# Swapping side chains on a minibinder for a Mycoplasma thioredoxin family protein

The target is a thioredoxin family protein from Mycoplasma.

Target sequence: MFKQMSWKDAQAVIEKNPADHLLFLNFTTSWCGDCKMMKPIVESVANEYEHNSKITFINIDAEEAKLFREHDNKWKILKVPTMLLLQGSEILERGYEYMPTQILSNWISKKIS

Starting binder: STPLARRIVRTLRRGASPRDLEELKTMIRNASMAEVEDVEVQLYYAFQEADPGDHALKDNIYRIFKHALQVYMAIKKAQQ

Modelled complex:
């Protein structure tokens, strides 16, 4: 299941994230129609790994974070939703707007062992 | 890839009319879950491969891709 976090709390989690632990970050906004369409897709992926301690799923409001369409940072939240896969603090994958379930699941399966 | 996904991508790449787009949507609505899943994946890749300046093609791919996602979610909901 996705945990809803403020950006401040999510940053603390990322900073303390063990080097081999995965974080799936979903950046959304409250007004985002594409985010609503993608919600069942990203939750289906999260449910697939519900009992797996090697990955955590976090939802962050991109406007609260002051990251939406901000270019001068590593996150590159240029569209909503933005889906990121991190290992430790390293961004391994980034997807924008619409992502098939199979592509998102594959991101995770390639890294989780 | 499935024959359905190959037909959809081919139709979009050669320049889909509004009538073509409605036909593709109907075909997706009648497809199996496995076929819809393949359509999503092949449209994702078709979008990545499209000429960045071919806005018409990219817009039509997105339109059909959104429809496929909606159909996929409707099928999943019906299975619960």
């Amino acid at each position: 299941m996705f945990k809803q976090m403020s950006w401040k709390d999510a940053q603390a989690v990322i900073e303390k994230n063990p080097a081999d632990h995965l974080l799936f970050l979903n950046f959304t906004t409250s007004w985002c129609g594409d985010c609503k369409m993608m919600k069942p897709i990203v939750e289906s992926v999260a449910n697939e790994y519900e009992h797996n301690s090697k990955i955590t799923f976090i939802n962050i409001d991109a406007e609260e974070a002051k990251l939406f369409r901000e270019h001068d940072n590593k996150w590159k939240i240029l569209k909503v939703p933005t889906m990121l896969l991190l290992q430790g603090s390293e961004i391994l994958e980034r997807g924008y707007e619409y992502m098939p379930t199979q592509i998102l699941s594959n991101w995770i399966s390639k890294k989780i062992s | 890839s499935t024959p359905l996904a190959r037909r959809i991508v081919r139709t979009l790449r050669r320049g889909a009319s509004p009538r073509d787009l409605e036909e593709l949507k109907t075909m997706i609505r009648n497809a199996s879950m496995a076929e819809v899943e393949d359509v999503e994946v092949q449209l994702y890749y078709a979008f990545q491969e499209a000429d960045p300046g071919d806005h018409a093609l990219k817009d039509n791919i997105y339109r059909i891709f959104k429809h496929a996602l909606q159909v996929y979610m409707a099928i999943k909901k019906a299975q619960q």

Every structure and outcome here is computed, and none is measured.

## Y72F

Binder Tyr72, on helix 4, rests against target Ile41. Does binding go down when Y72F removes its hydroxyl?

Prediction: No, it stays level. Phe72 only grazes target Thr101, and binder Tyr62 stops packing against target Glu97. The hydroxyl seems dispensable, and the starting binder remains the working design.

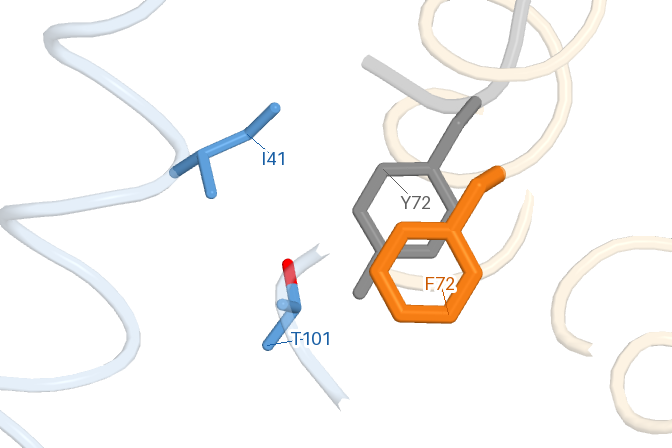
Y72F, old side chain gray and new orange, with target Ile41 and Thr101 in blue. Throughout, dashed lines are the polar contacts of just the one model drawn; the text follows the consensus of the predictions, so the two can differ.

## Y62R

Binder Tyr62, on helix 4, hydrogen-bonds to target Glu97 and lies against it and Tyr98. Should we expect Y62R to leave binding intact, or change it?

Prediction: Change it, for the better. Arg62 keeps the Tyr98 contact and forms a salt bridge with Glu97, despite the nearby positive charge of target Lys79. This charged patch may prefer a polar side chain to a ring. The working design takes Y62R.

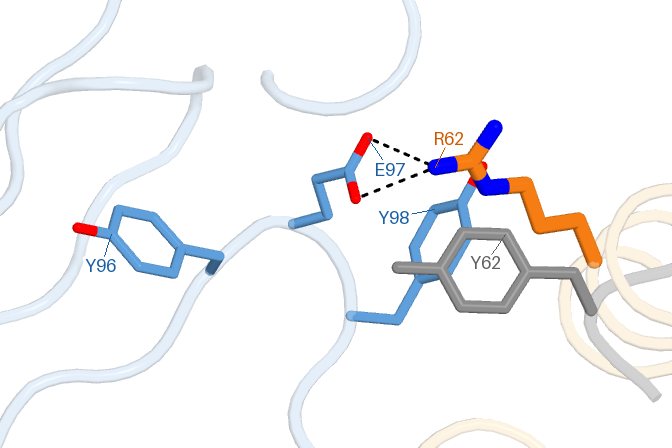
Y62R with target Tyr96, Glu97 and Tyr98.

## Y72F with Arg62 present

Binder Tyr72 still touches target Ile41. Does Y72F now make a weaker binder?

Prediction: Not weaker, just equivalent. Phe72 brushes target Ile41 and Thr101, and the hydroxyl again appears to matter little. Tyr72 stays.

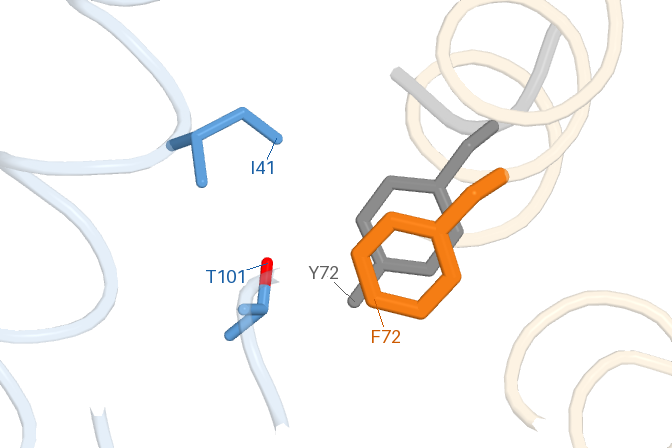
Y72F with target Ile41 and Thr101.

## R62N

Binder Arg62 pairs with target Glu97 and touches Tyr98. Would binding be better or worse with a short, neutral asparagine?

Prediction: Neither, it should be similar. Asn62 touches Tyr98 without the salt bridge, so the earlier gain may owe more to removing tyrosine than to adding charge. Arg62 stays.

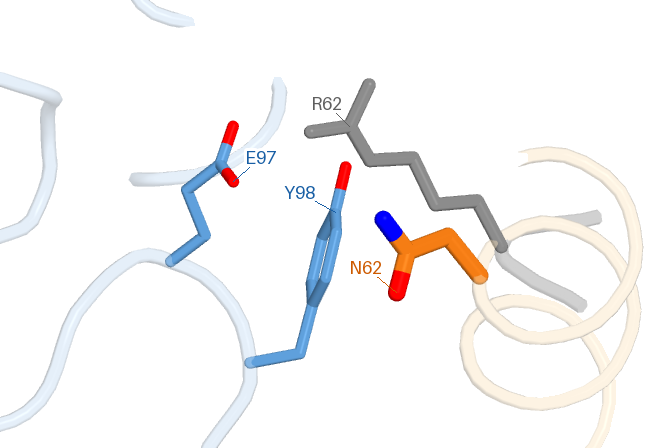
R62N with target Glu97 and Tyr98.

## E40W

Binder Glu40, on helix 3, sits against target Pro100. Does binding drop with a bulky tryptophan here?

Prediction: No, it holds level. Trp40 reaches target Ile41 as well as Pro100, but the added contact brings no evident benefit. Glu40 stays.

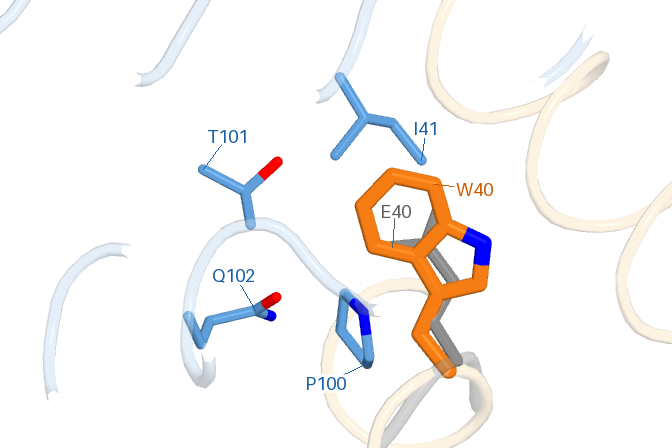
E40W with target Ile41, Pro100, Thr101 and Gln102.

## A56E

Binder Ala56, on helix 4, has no lasting contact with the target. Should A56E leave binding intact, or change it?

Prediction: Leave it intact. Glu56 does not engage the target either, which probably explains why its charge is tolerated. Ala56 stays.

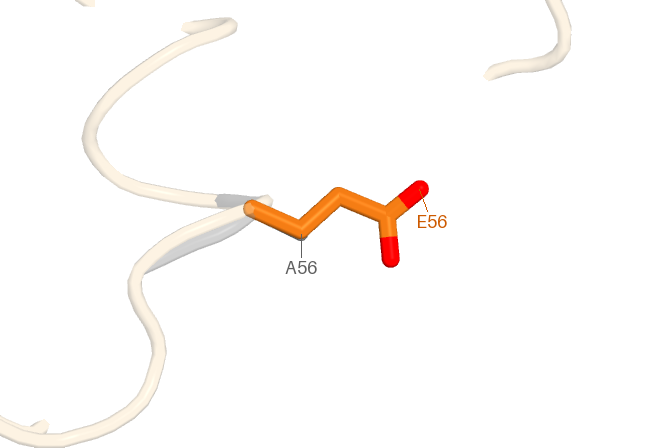
A56E, with the old binder laid onto the new pose and no target residue near enough to draw.

## Y72L

Binder Tyr72 meets target Ile41. Does trading its ring for leucine weaken the binder?

Prediction: No, the two are about equivalent. Leu72 makes no consistent target contact, suggesting that this pose depends little on position 72. The swap is not kept.

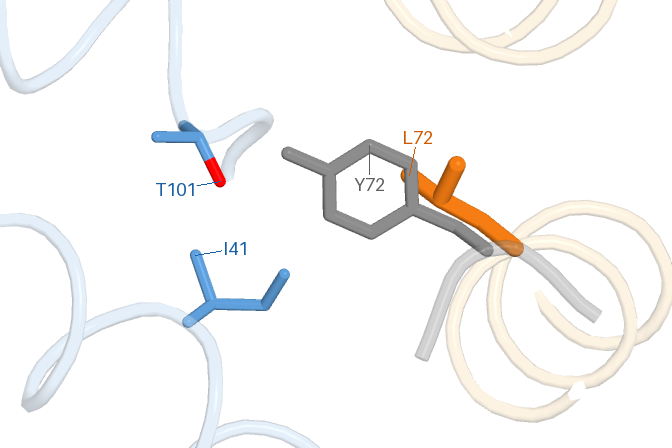
Y72L with target Ile41 and Thr101.

## Y44P

Binder Tyr44, on helix 3, covers target Met99, Pro100 and Ile103. Would binding be better or worse after Y44P?

Prediction: Far worse, apparently. No reliable bound arrangement emerges. Proline removes the ring and lacks the backbone NH that a helix needs, so lost packing, a distorted helix or both could be responsible. Tyr44 stays.

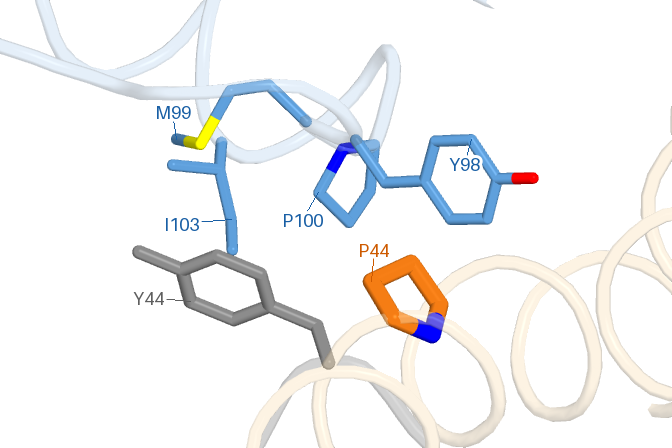
Y44P with target Tyr98, Met99, Pro100 and Ile103.

## E37L

Binder Glu37, on helix 3, just reaches target Gln102. Does binding go down after E37L?

Prediction: No, it goes up instead. Leu37 only skims target Thr101 and Gln102, but binder Glu40 gains hydrogen bonds to Thr101's side chain and backbone. The benefit may be indirect, with Glu40 settling once a neighboring negative charge is gone. E37L joins the working design.

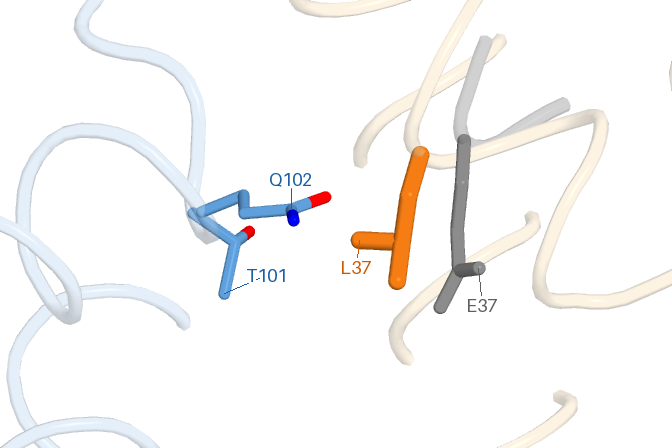
E37L with target Thr101 and Gln102.

## Y45V/F65E/K66M

Binder Tyr45, on helix 3, grazes target Ile103. On helix 4, binder Phe65 lies across target Tyr98, Met99 and Pro100, while binder Lys66 touches target Met37 and hydrogen-bonds to Tyr98. Should these swaps together preserve binding, or change it?

Prediction: Change it, much for the worse. The binder has no dependable placement. Putting a charge at position 65, against a largely nonpolar loop, is a plausible cause, but no swap is isolated. None is kept.

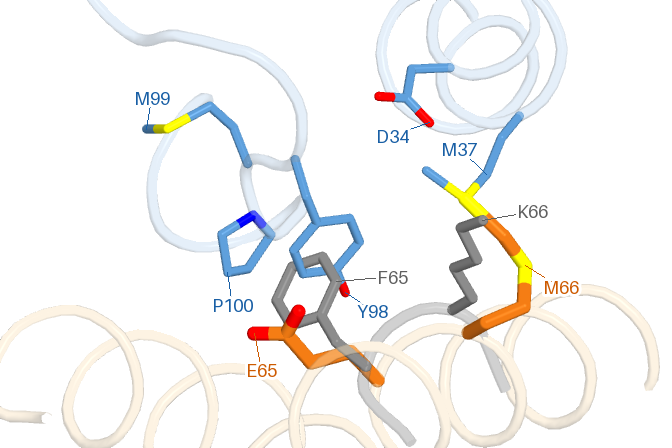
F65E/K66M with target Asp34, Met37, Tyr98, Met99 and Pro100.

## F65A

Binder Phe65 spans target Tyr98, Met99 and Pro100. Does trimming it to alanine make a weaker binder?

Prediction: Yes, a much weaker one. The bound position becomes uncertain, suggesting that the ring anchors this design on the target loop. Phe65 stays.

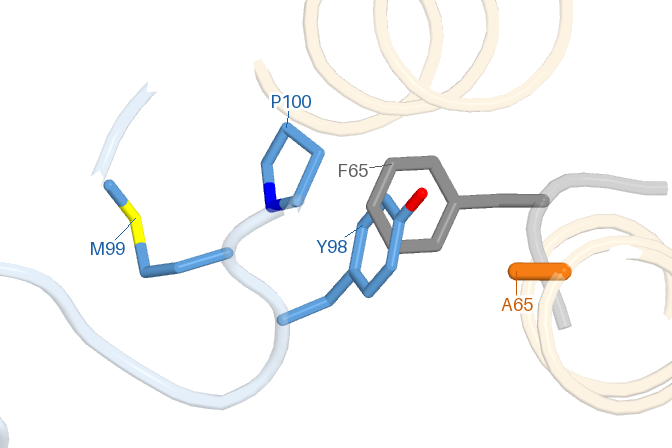
F65A with target Tyr98, Met99 and Pro100.

## K66V

Binder Lys66 leans on target Met37 and Tyr98, hydrogen-bonding to the latter. Would binding be better or worse after K66V?

Prediction: Better. Val66 touches the same residues without the hydrogen bond. A compact nonpolar group may suit methionine and an aromatic ring better than a flexible, charged one. K66V is carried forward.

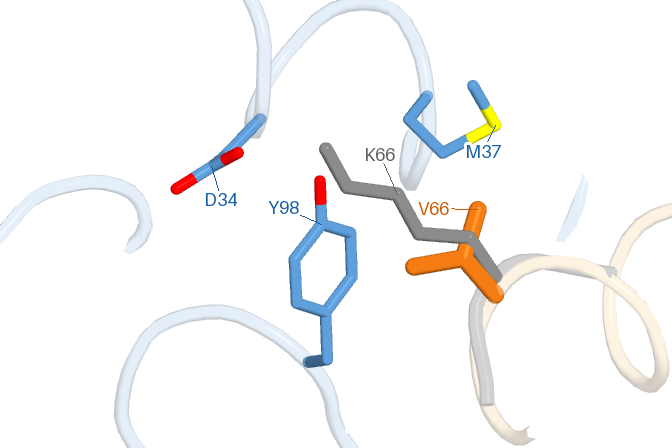
K66V with target Asp34, Met37 and Tyr98.

## F65A with Val66 present

Binder Phe65 still covers target Tyr98, Met99 and Pro100. Does binding fall after F65A in this setting?

Prediction: Yes, steeply. Ala65 touches only Tyr98, and the binder shifts. Its Glu40 lets go of target Pro100 and the Thr101 backbone, bonding through its own backbone to Tyr98, while its Phe47 meets target Glu97. These contacts apparently cannot replace the ring, so Phe65 stays.

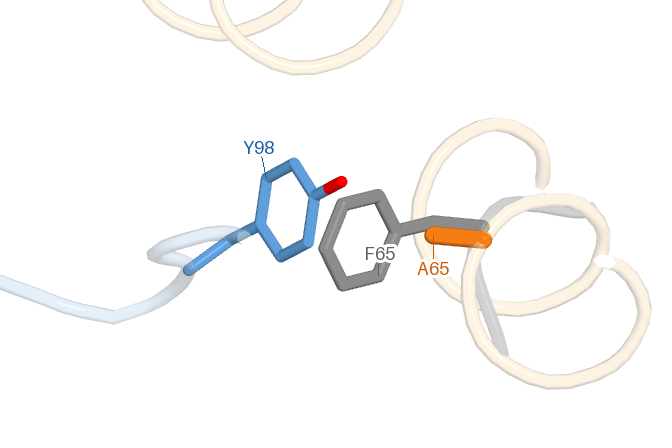
F65A with target Tyr98, the old binder laid onto the new pose.

## L69F

Binder Leu69, on helix 4, rests on target Ile41. Should we expect L69F to leave binding intact, or change it?

Prediction: Change it, greatly for the worse. Phe69 reaches target Pro40, Ile41 and Ser44, but binder Phe65 trades target Met99 for Ile41, and binder Leu37 and Glu40 lose packing. The rings at 65 and 69, a helical turn apart, may crowd each other. Leu69 stays.

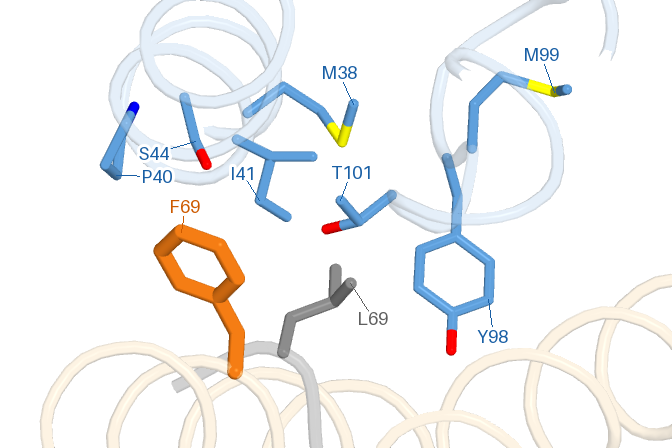
L69F with target residues including Pro40, Ile41, Ser44 and Met99.

## Y44Q/F47L/F65K

Binder Tyr44 and Phe65 share target Met99 and Pro100, while binder Phe47, on helix 3, makes no stable target contact. Does replacing all three weaken the binder?

Prediction: Yes, severely. No trustworthy complex appears. Polar side chains probably cannot replace the rings covering the loop, though the blame cannot be apportioned. The working design is unchanged.

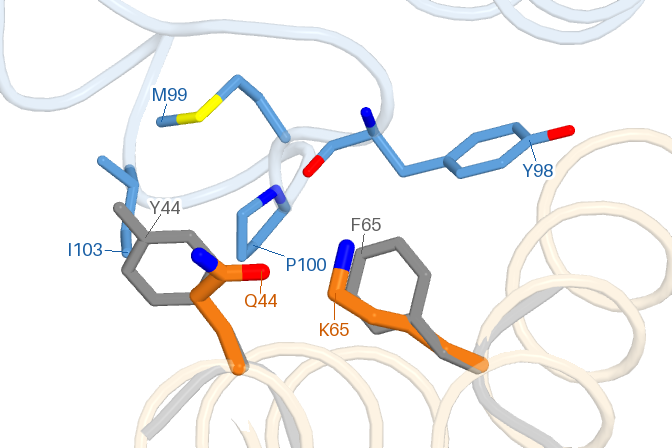
Y44Q/F65K laid onto the earlier pose, with target Tyr98, Met99, Pro100 and Ile103.

## F65A/L69F/Y72Q

Binder Phe65 covers target Tyr98 through Pro100, and binder Leu69 touches target Ile41. Binder Tyr72 now meets target Ile41 and Thr101 and hydrogen-bonds to Ser44. Would binding be better or worse after these swaps together?

Prediction: Far better. The binder shifts, with Ala65 against target Tyr98, Phe69 against target Pro40, Ile41, Ser44 and Thr101, and Gln72 hydrogen-bonded to Thr101. On binder helix 3, the Glu40 backbone bonds to target Tyr98, Val41 meets target Gln102, and Phe47 meets target Glu97.

F65A and L69F are each very harmful alone, so the swaps depend on one another. Perhaps alanine makes room for Phe69 to become the anchor, although the share due to Y72Q is unknown. All three enter the working design.

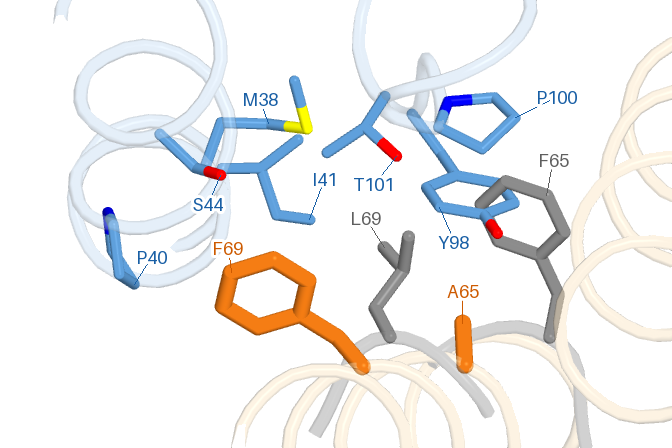
F65A/L69F with target residues including Pro40, Ile41, Ser44, Tyr98 and Thr101.

## F69M

Binder Phe69 sits among target Pro40, Ile41, Ser44 and Thr101. Does binding go down with a flexible methionine here?

Prediction: Yes, a long way. Met69 contacts target Met38 and Tyr98 instead. Binder Lys76 gains a hydrogen bond to target Ser44, but binder Phe47 and Arg62 lose packing. Nonpolar character alone seems insufficient, and the ring's shape probably matters in this pose. Phe69 stays.

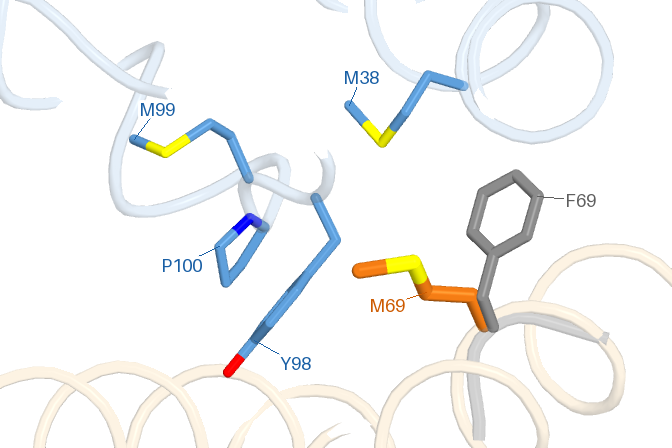
F69M with target Met38, Tyr98, Met99 and Pro100, the old binder laid onto the new pose.

## F47V

Binder Phe47 now lies against target Glu97 and Tyr98. Should F47V leave binding intact, or change it?

Prediction: Change it, for the worse. Val47 scarcely reaches Tyr98 and is probably too short to cover this part of the loop. Phe47 stays.

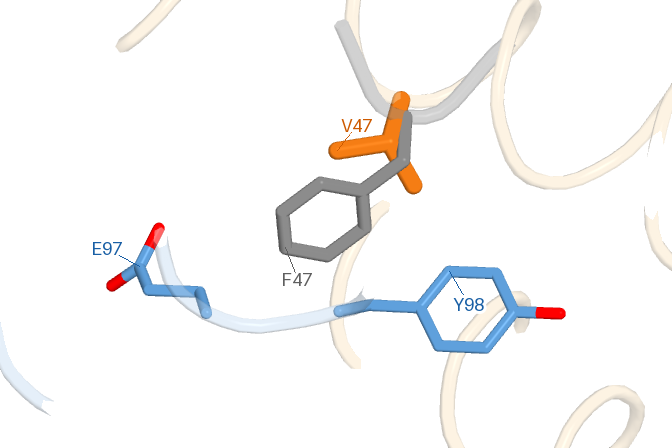
F47V with target Glu97 and Tyr98.

## What this target wants from a binder

The best design carries E37L/Y62R/F65A/K66V/L69F/Y72Q and is predicted to bind far better than the start, with a confidently modelled interface.

Final binder: STPLARRIVRTLRRGASPRDLEELKTMIRNASMAEVLDVEVQLYYAFQEADPGDHALKDNIRRIAVHAFQVQMAIKKAQQ

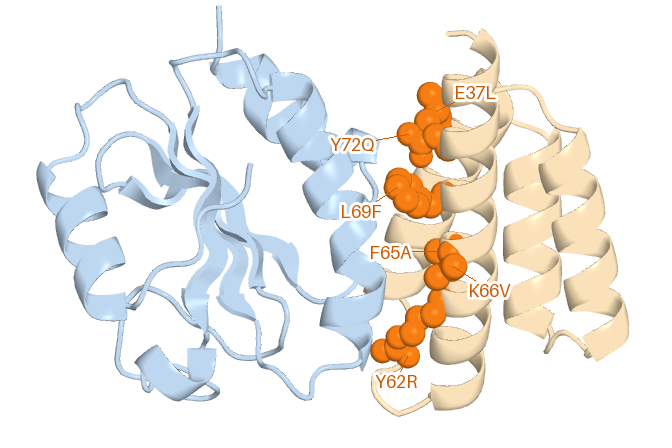
The final complex, target pale blue and binder pale orange, with side chains that differ from the start as orange spheres.

The predictions favor aromatic cover for the target's Glu97 to Pro100 loop and its helix around Ile41. Binder Tyr44 and Phe47 serve the loop, and Phe69 serves the helix. Positions 65 and 69 are best chosen together: Phe65 is needed beside Leu69, but Ala65 with Phe69 and the hydrogen-bonding Gln72 fares far better.

Around this core, they favor leucine at binder position 37, near target Gln102, and a compact nonpolar valine at 66, against target Met37. Binder position 62 appears to prefer a polar side chain. Its arginine ends up paired with target Asp34, although asparagine does as well in the earlier pose.

They disfavor proline at binder position 44, shrinking Phe47 to valine, replacing Phe69 with methionine, and having phenylalanine at both 65 and 69 or at neither. Charge at 65 is also suspect, though it appears only alongside other swaps.